A methionine sits on a helix of the peptidoglycan-associated lipoprotein from Desulfurellales, offering its flexible, nonpolar side chain in a site that also holds tyrosines and aspartates. A 90-residue minibinder is modelled against this target. All structures here are computer-generated, and the effects on binding are predicted from them rather than measured.

Target sequence: MKKSVISLAAICCASFLAYGCSTAPKKPLAEKPAPQKQEVQKPVSTPAVSPTTTPSVSEEERLKEIFQRIHFNFDKYNLTHIDKWGINQDVPKVLDGIADYMAKHPNIKIKIEGNCDERGTEAYNLALGQKRADAAKNYLVMHGISPDRIETLSNGKLKPVDPAHNEYAWAKNRNDQFVILNK

Starting binder sequence: QSFHELVRKYFPAYQFVNNAYQRVQENGEDEDEDEDEDEYEEMDEEDQEVYRQLRRHPRRGQAAQIYQRYQQLMERRRRELAELRRREQQ

This is the structural model for those sequences.
Amino acid sequence: MKKSVISLAAICCASFLAYGCSTAPKKPLAEKPAPQKQEVQKPVSTPAVSPTTTPSVSEEERLKEIFQRIHFNFDKYNLTHIDKWGINQDVPKVLDGIADYMAKHPNIKIKIEGNCDERGTEAYNLALGQKRADAAKNYLVMHGISPDRIETLSNGKLKPVDPAHNEYAWAKNRNDQFVILNK
Amino acid sequence: QSFHELVRKYFPAYQFVNNAYQRVQENGEDEDEDEDEDEYEEMDEEDQEVYRQLRRHPRRGQAAQIYQRYQQLMERRRRELAELRRREQQ
Repeated sequence: MKKSVISLAAICCASFLAYGCSTAPKKPLAEKPAPQKQEVQKPVSTPAVSPTTTPSVSEEERLKEIFQRIHFNFDKYNLTHIDKWGINQDVPKVLDGIADYMAKHPNIKIKIEGNCDERGTEAYNLALGQKRADAAKNYLVMHGISPDRIETLSNGKLKPVDPAHNEYAWAKNRNDQFVILNK
Repeated sequence: QSFHELVRKYFPAYQFVNNAYQRVQENGEDEDEDEDEDEYEEMDEEDQEVYRQLRRHPRRGQAAQIYQRYQQLMERRRRELAELRRREQQ
């Protein structure tokens, strides 16, 4: 006889099919934003050598690199390689890195915020953003990360990274953001 | 096969099955929004069969039984993935 391990919580992704209005504008526009310069620390610490201060900036920059935003094609929520409009990203590889870090740090909990570009209704993009966040969560769960460690929400189109009205900006705005909840 | 390659193999199937199950539970229509035929064809036979059974829109009770069997498959796969990860880290 099979053990009836009934996981009634098996469908943690069950309630998010939205039946919204369908508005799907498809207009490519191209414009790339200007680069930003990052300043490194000053060159010389003159008289006092402080052994208590080592450069630990790389640890914070490493976390930002690991928990980077993942991106999506227009009107999609599948996890794939993106190579359009100035974004070149192997999305599953980024998620593999996040999952590996979370496996090594079992106390970390995250929130995944799904985001969309401006095209379409607010209701449509709220649902699409949720699907994007849930797709990333489901990928991490398959890696073995407990669902209880991952919250999801959608910002729809309300939190653009770049407010410009062109394909380069819209590509940046189609993303999930990962927020560590308990450092 | 590496751990991450196996996760990338199993994940599309997991999405196909979950989407089909959710459509049955929500009494939704069968729409192929993000279901790529090439990804379907690359799925293991076991995954394809579960997806086909759910795509036929069975009654909710029958769908729950099909999905429960799929969850047992996924639990077995998670154990296999965990063992593979351990071996790759040696």

## Arg8 to serine

What happens when R8S shortens an arginine in the binder's first helix?

The mutant is a far poorer predicted binder than the starting design. Arg8 forms salt bridges with target Asp90 and Asp96 and lies against Pro92 and Lys93. Serine has neither the charge nor the reach, which may be why the mutant cannot be placed reliably.

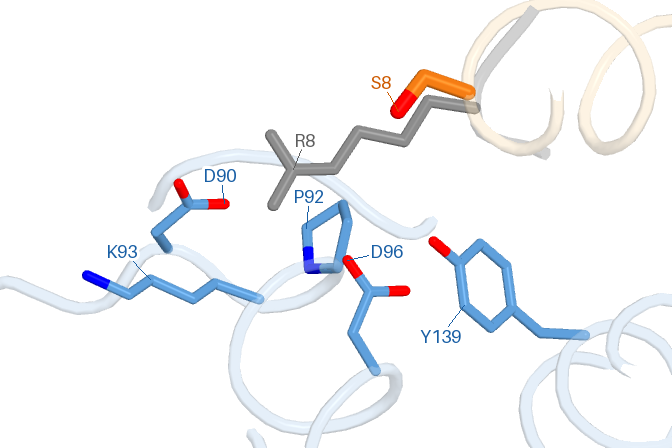
R8S is shown with the old side chain gray, the new one orange, and target Asp90, Pro92, Lys93, Asp96 and Tyr139 blue. These views use one predicted model apiece and draw its polar contacts as dashes; the text follows the consensus of the predictions, so the two can differ.

## Glu26 to glutamine

Does removing a charge with E26Q matter?

Predicted binding is about the same. Binder Glu26 rests on target Leu17, whereas glutamine finds no lasting partner in a shifted pose, so that contact seems dispensable. The starting sequence remains the working design.

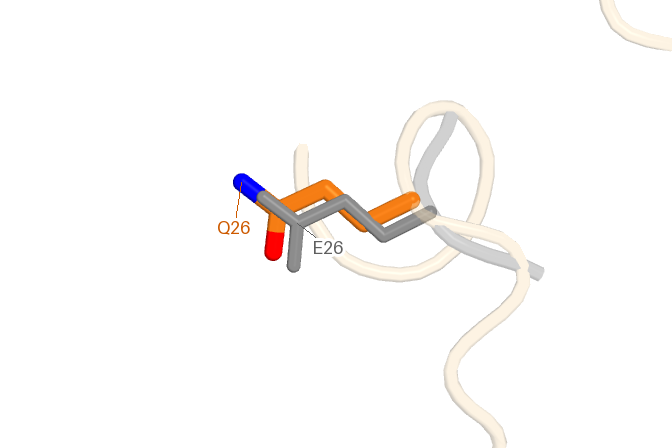
E26Q appears with no target residue close enough to draw.

## Tyr10 to serine

How does the first helix respond to Y10S?

The edit gives a poorer predicted binder. The ring of binder Tyr10 lies against the site's methionine, target Met142, and with serine the binding arrangement becomes uncertain. Aromatic rings pair well with methionine, and serine is probably too small and polar to substitute.

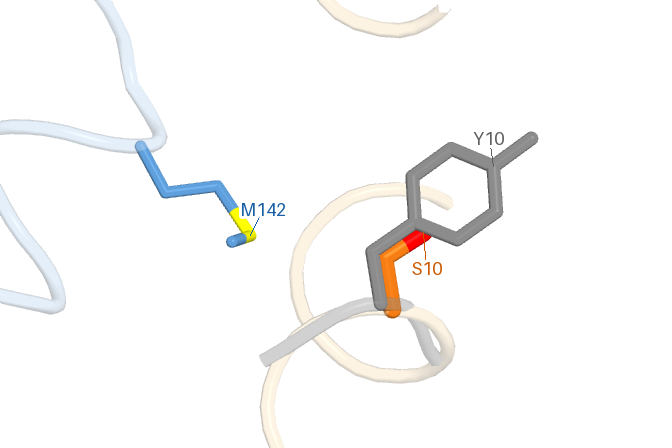
Y10S is shown beside target Met142.

## Arg8 to methionine

What does the long, uncharged side chain of R8M do?

It makes a far poorer predicted binder, with no dependable placement. Methionine can imitate arginine's hydrocarbon stem but cannot form salt bridges with target Asp90 and Asp96, suggesting that length alone is insufficient.

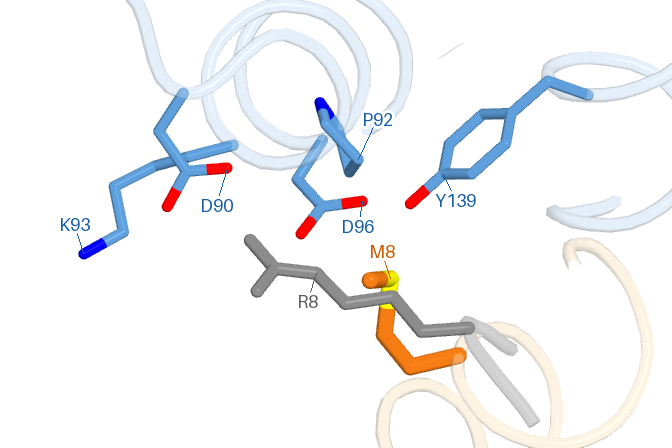
R8M is shown among target Asp90, Pro92, Lys93, Asp96 and Tyr139.

## Tyr67 to phenylalanine

What if Y67F removes a hydroxyl from the binder's fourth helix?

The mutant is a comparable predicted binder and is not kept. The pose moves, the ring leaves target Ile11, and binder Leu81 settles against target Met142, perhaps offsetting the loss.

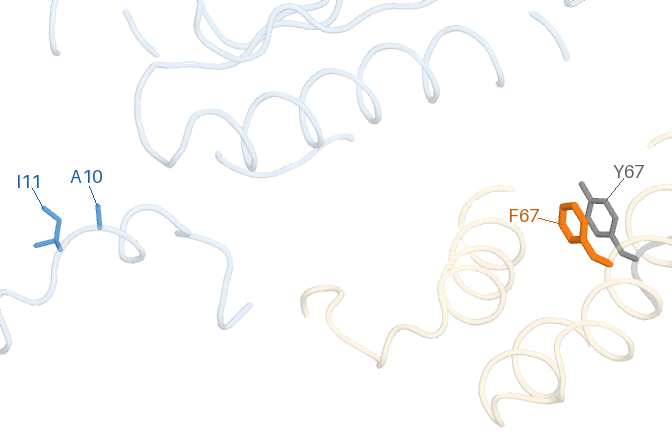
Y67F appears near target Ala10 and Ile11.

## Tyr21 to tryptophan

How does a larger ring, Y21W, fare in the first helix?

A far poorer predicted binder results. Binder Tyr21 leans on target Ile11, while the mutant has no clear docking position. Tryptophan may be too bulky here, though the contacts do not establish that.

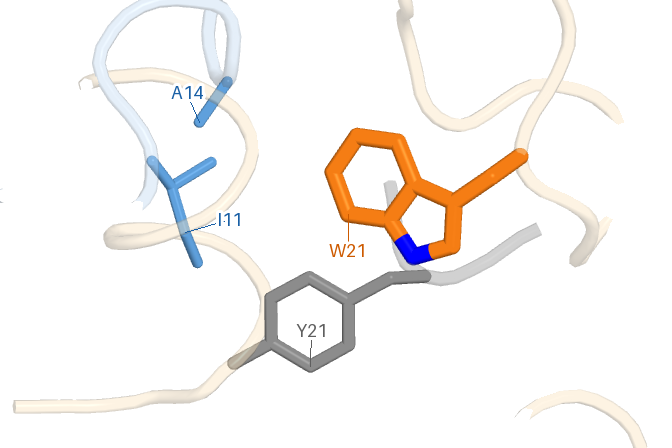
Y21W is shown with target Ile11 and Ala14.

## Gln71 to tyrosine

What comes of adding a ring to the fourth helix with Q71Y?

This mutant is a poorer predicted binder. Binder Gln71 only grazes target Ser7 and Ala10, and tyrosine makes no consistent contact. The binder moves and its Arg8 loses the salt bridge to target Asp90, a plausible source of the decline.

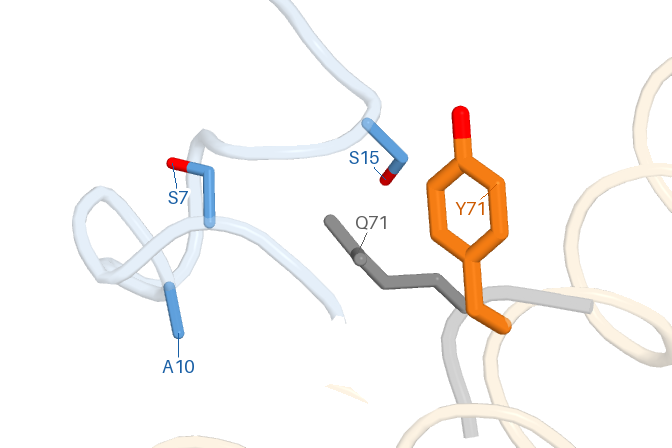
Q71Y is shown near target Ser7, Ala10 and Ser15.

## Asn18 to leucine

What happens when N18L puts a nonpolar side chain in the first helix?

The mutant is a far better predicted binder and becomes the working design. Binder Asn18 rests on target Cys13, whereas leucine just brushes target Asn138. The pose changes, bringing binder Asn19 against target Tyr77. Leucine's own contact hardly explains the gain, which may come from the repositioning or from its stronger tendency to form helices.

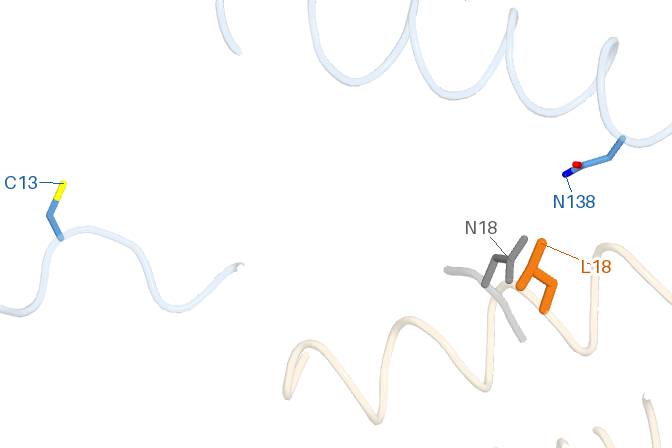
N18L appears with target Cys13 and Asn138.

## Glu35 to lysine

Does reversing a charge in the binder's loop with E35K change anything?

Yes, it gives a poorer predicted binder than the new working design. Neither residue holds a lasting target contact, so contacts do not explain it. Longer-range repulsion from target Lys76 is one possibility.

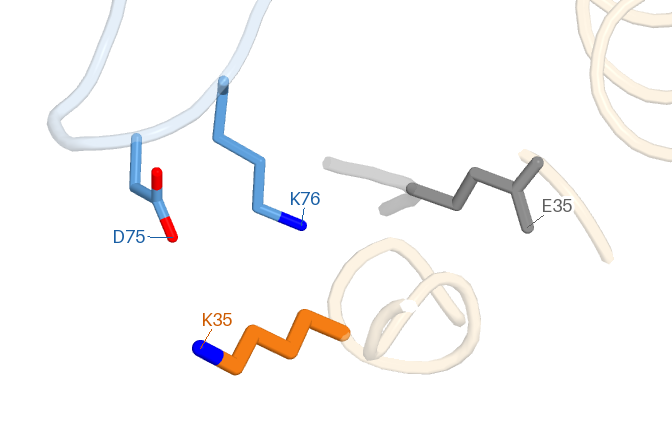
E35K is shown near target Asp75 and Lys76.

## Arg85 to glutamine

What is the effect of R85Q in the fourth helix?

The result is a far poorer predicted binder. Binder Arg85 forms a salt bridge with target Asp100, which neutral glutamine cannot replace. The pose also shifts, parting binder Asn19 from target Tyr77, and both losses may contribute.

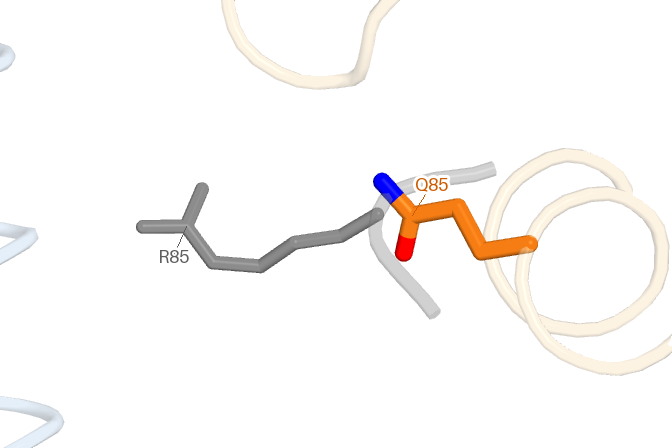
R85Q is shown without target residues, none being near enough.

## Phe3 to isoleucine

How does F3I, near the start of the binder, compare?

It is neither a better nor a poorer predicted binder. Binder Phe3 lies against target His143, which isoleucine only skims, and binder Arg85 meets target Ala103 in the adjusted pose. The ring appears unnecessary, but the edit is not carried forward.

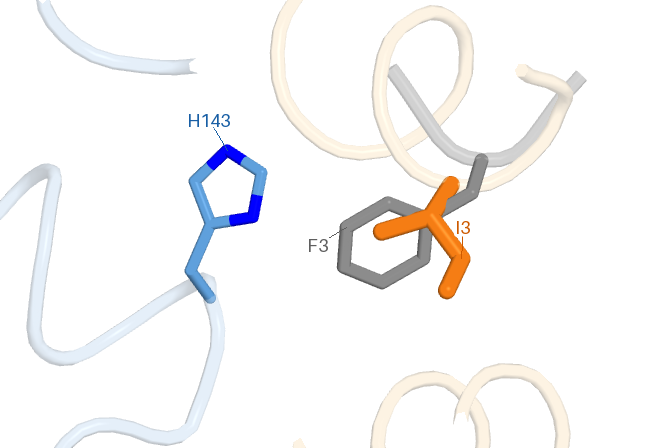
F3I is shown beside target His143.

## Glu33 to tryptophan

What does E33W do in the binder's acidic loop?

Predicted binding is essentially unchanged, and the working design stays. Although the pose moves, neither side chain engages the target consistently. A large ring presumably adds little without a surface to rest on.

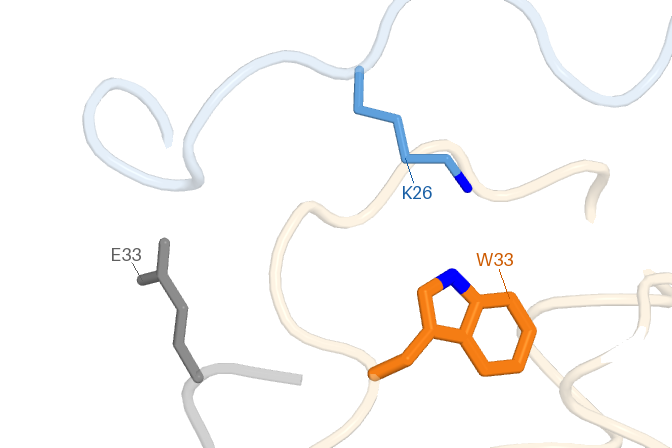
E33W appears with target Lys26.

## Arg8 to tyrosine

What follows when R8Y trades arginine for a polar ring?

The mutant is a far poorer predicted binder, and its position on the target is unresolved. Tyrosine can donate a hydrogen bond but offers target Asp90 and Asp96 no positive charge. Serine and methionine share that lack, making charge the likely requirement.

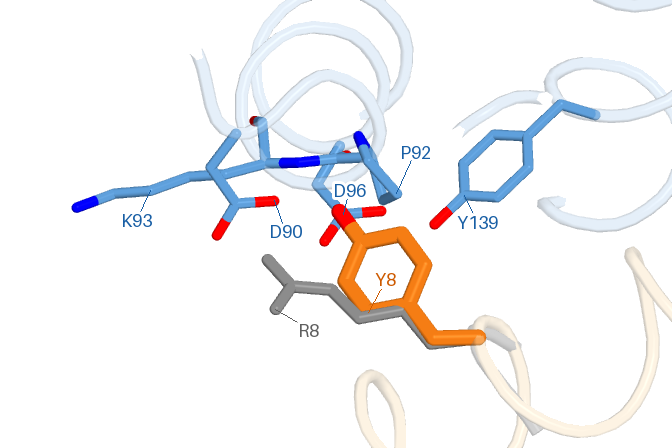
R8Y is shown among target Asp90, Pro92, Lys93, Asp96 and Tyr139.

## Tyr14 to valine

How does the smaller, branched side chain of Y14V fare?

It yields a far poorer predicted binder. Binder Tyr14 covers target Asn138 and Met142, while valine scarcely reaches the methionine. As the binder moves, its Gln15 gains a hydrogen bond to target Asn138, but its Asn19 leaves target Tyr77. The new bond apparently cannot make up for the lost packing.

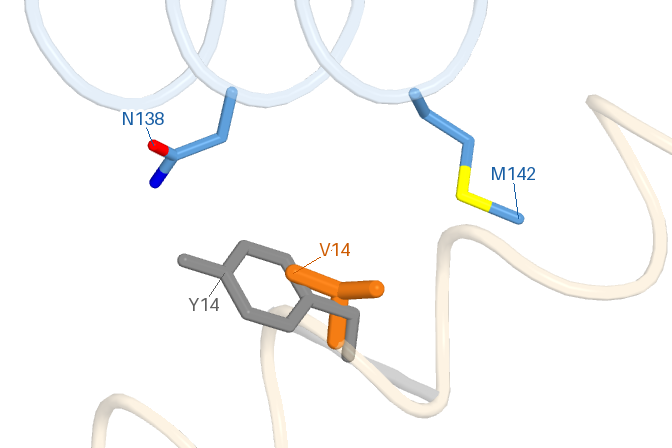
Y14V is shown with target Asn138 and Met142.

## Leu81 to tyrosine

What if L81Y enlarges a side chain in the fourth helix?

A poorer predicted binder emerges. Binder Leu81 lightly touches target Met142, and tyrosine finds no stable contact. In the altered pose, binder His4 reaches target His143, but binder Tyr10, Asn19 and Arg85 lose their respective links to target Met142, Tyr77 and Asp100. The extra bulk may unsettle the wider interface.

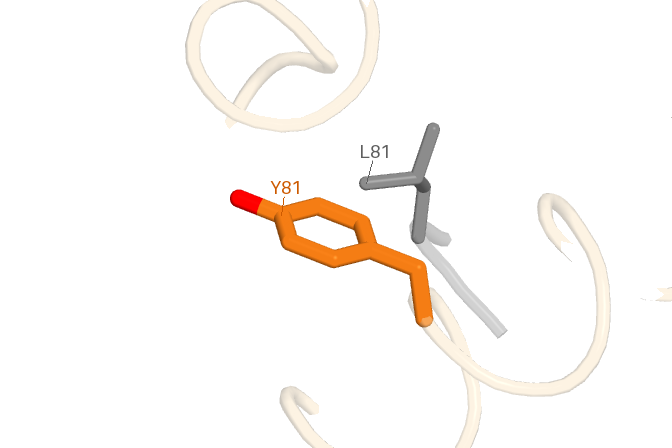
L81Y appears with no target residue within drawing distance.

## Phe3 to serine

What happens when F3S replaces a ring with a small polar group?

The mutant is a better predicted binder, and F3S joins N18L in the working design. Serine gives up the contact with target His143, but binder His4 takes it over, and binder Phe11 gains target Ala135. A side chain smaller than phenylalanine or isoleucine may let the helix sit more snugly.

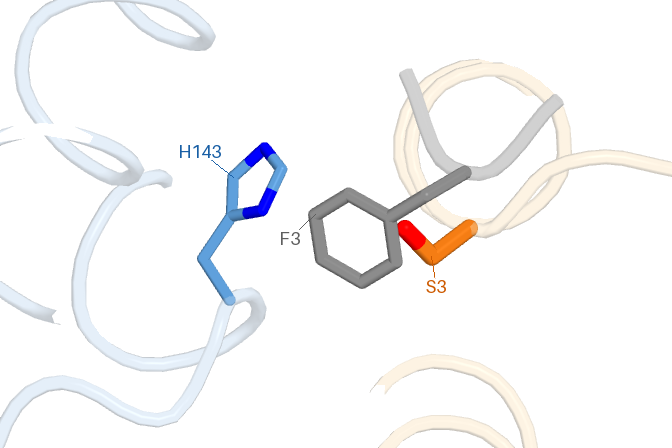
F3S is shown beside target His143.

## Asn19 to phenylalanine

How does N19F, exchanging an amide for a ring, turn out?

It is a poorer predicted binder. Binder Asn19 both touches and hydrogen-bonds to target Tyr77. Phenylalanine lies against target Tyr77 and Asn78 but cannot make that bond. The pose shifts, so binder Gln15 gains target Asn78 and the Leu79 backbone, while binder Phe11 loses target Ala135. The losses seem to outweigh the added contacts.

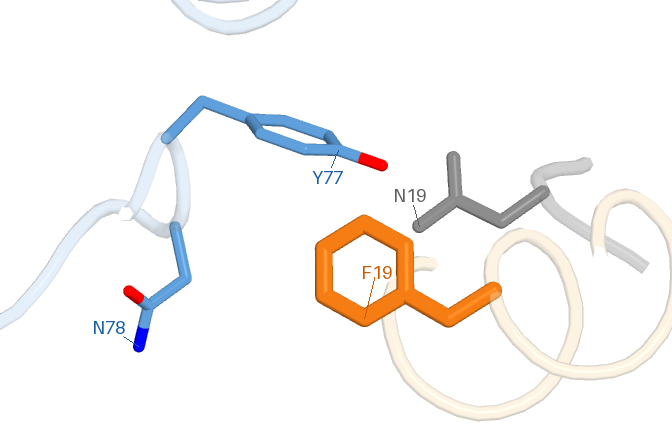
N19F is shown with target Tyr77 and Asn78.

## What does this target want?

The best design overall carries F3S and N18L and is a far better predicted binder than the start, with a confidently modelled interface.

Final binder sequence: QSSHELVRKYFPAYQFVLNAYQRVQENGEDEDEDEDEDEYEEMDEEDQEVYRQLRRHPRRGQAAQIYQRYQQLMERRRRELAELRRREQQ

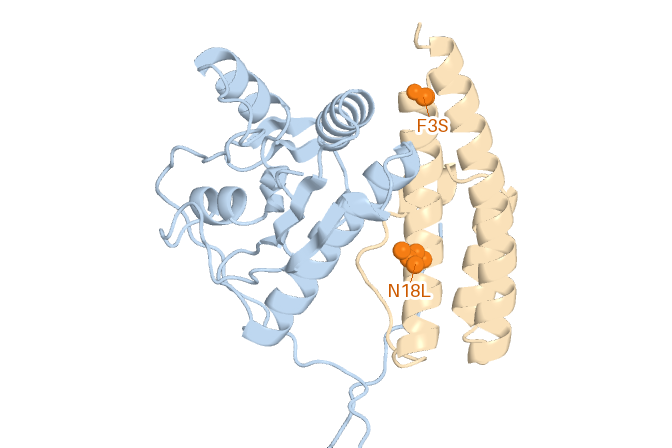
The final complex shows the target in pale blue and the binder in pale orange, with the F3S and N18L side chains as orange spheres.

The predictions favor a first helix that surrounds target Met142 with nonpolar and aromatic side chains: binder Val7, Tyr10, Phe11 and Tyr14, joined by Met74 from the fourth helix. Of these, only the tyrosines are tested by edits, and both appear to need their rings.

They also favor arginine at binder position 8, facing target Asp90 and Asp96, and at position 85, which pairs with target Asp100 at first and hydrogen-bonds to the His143 backbone in the final model. Binder His4 bonds to target Asp100, while binder Asn19 and Asp34 hold target Tyr77. Serine at binder position 3 and leucine at 18 are preferred, probably for indirect reasons.

The predictions argue against neutralizing either arginine, shrinking Tyr10 or Tyr14, reversing the charge of Glu35, or adding aromatic bulk at binder positions 19, 21, 71 and 81.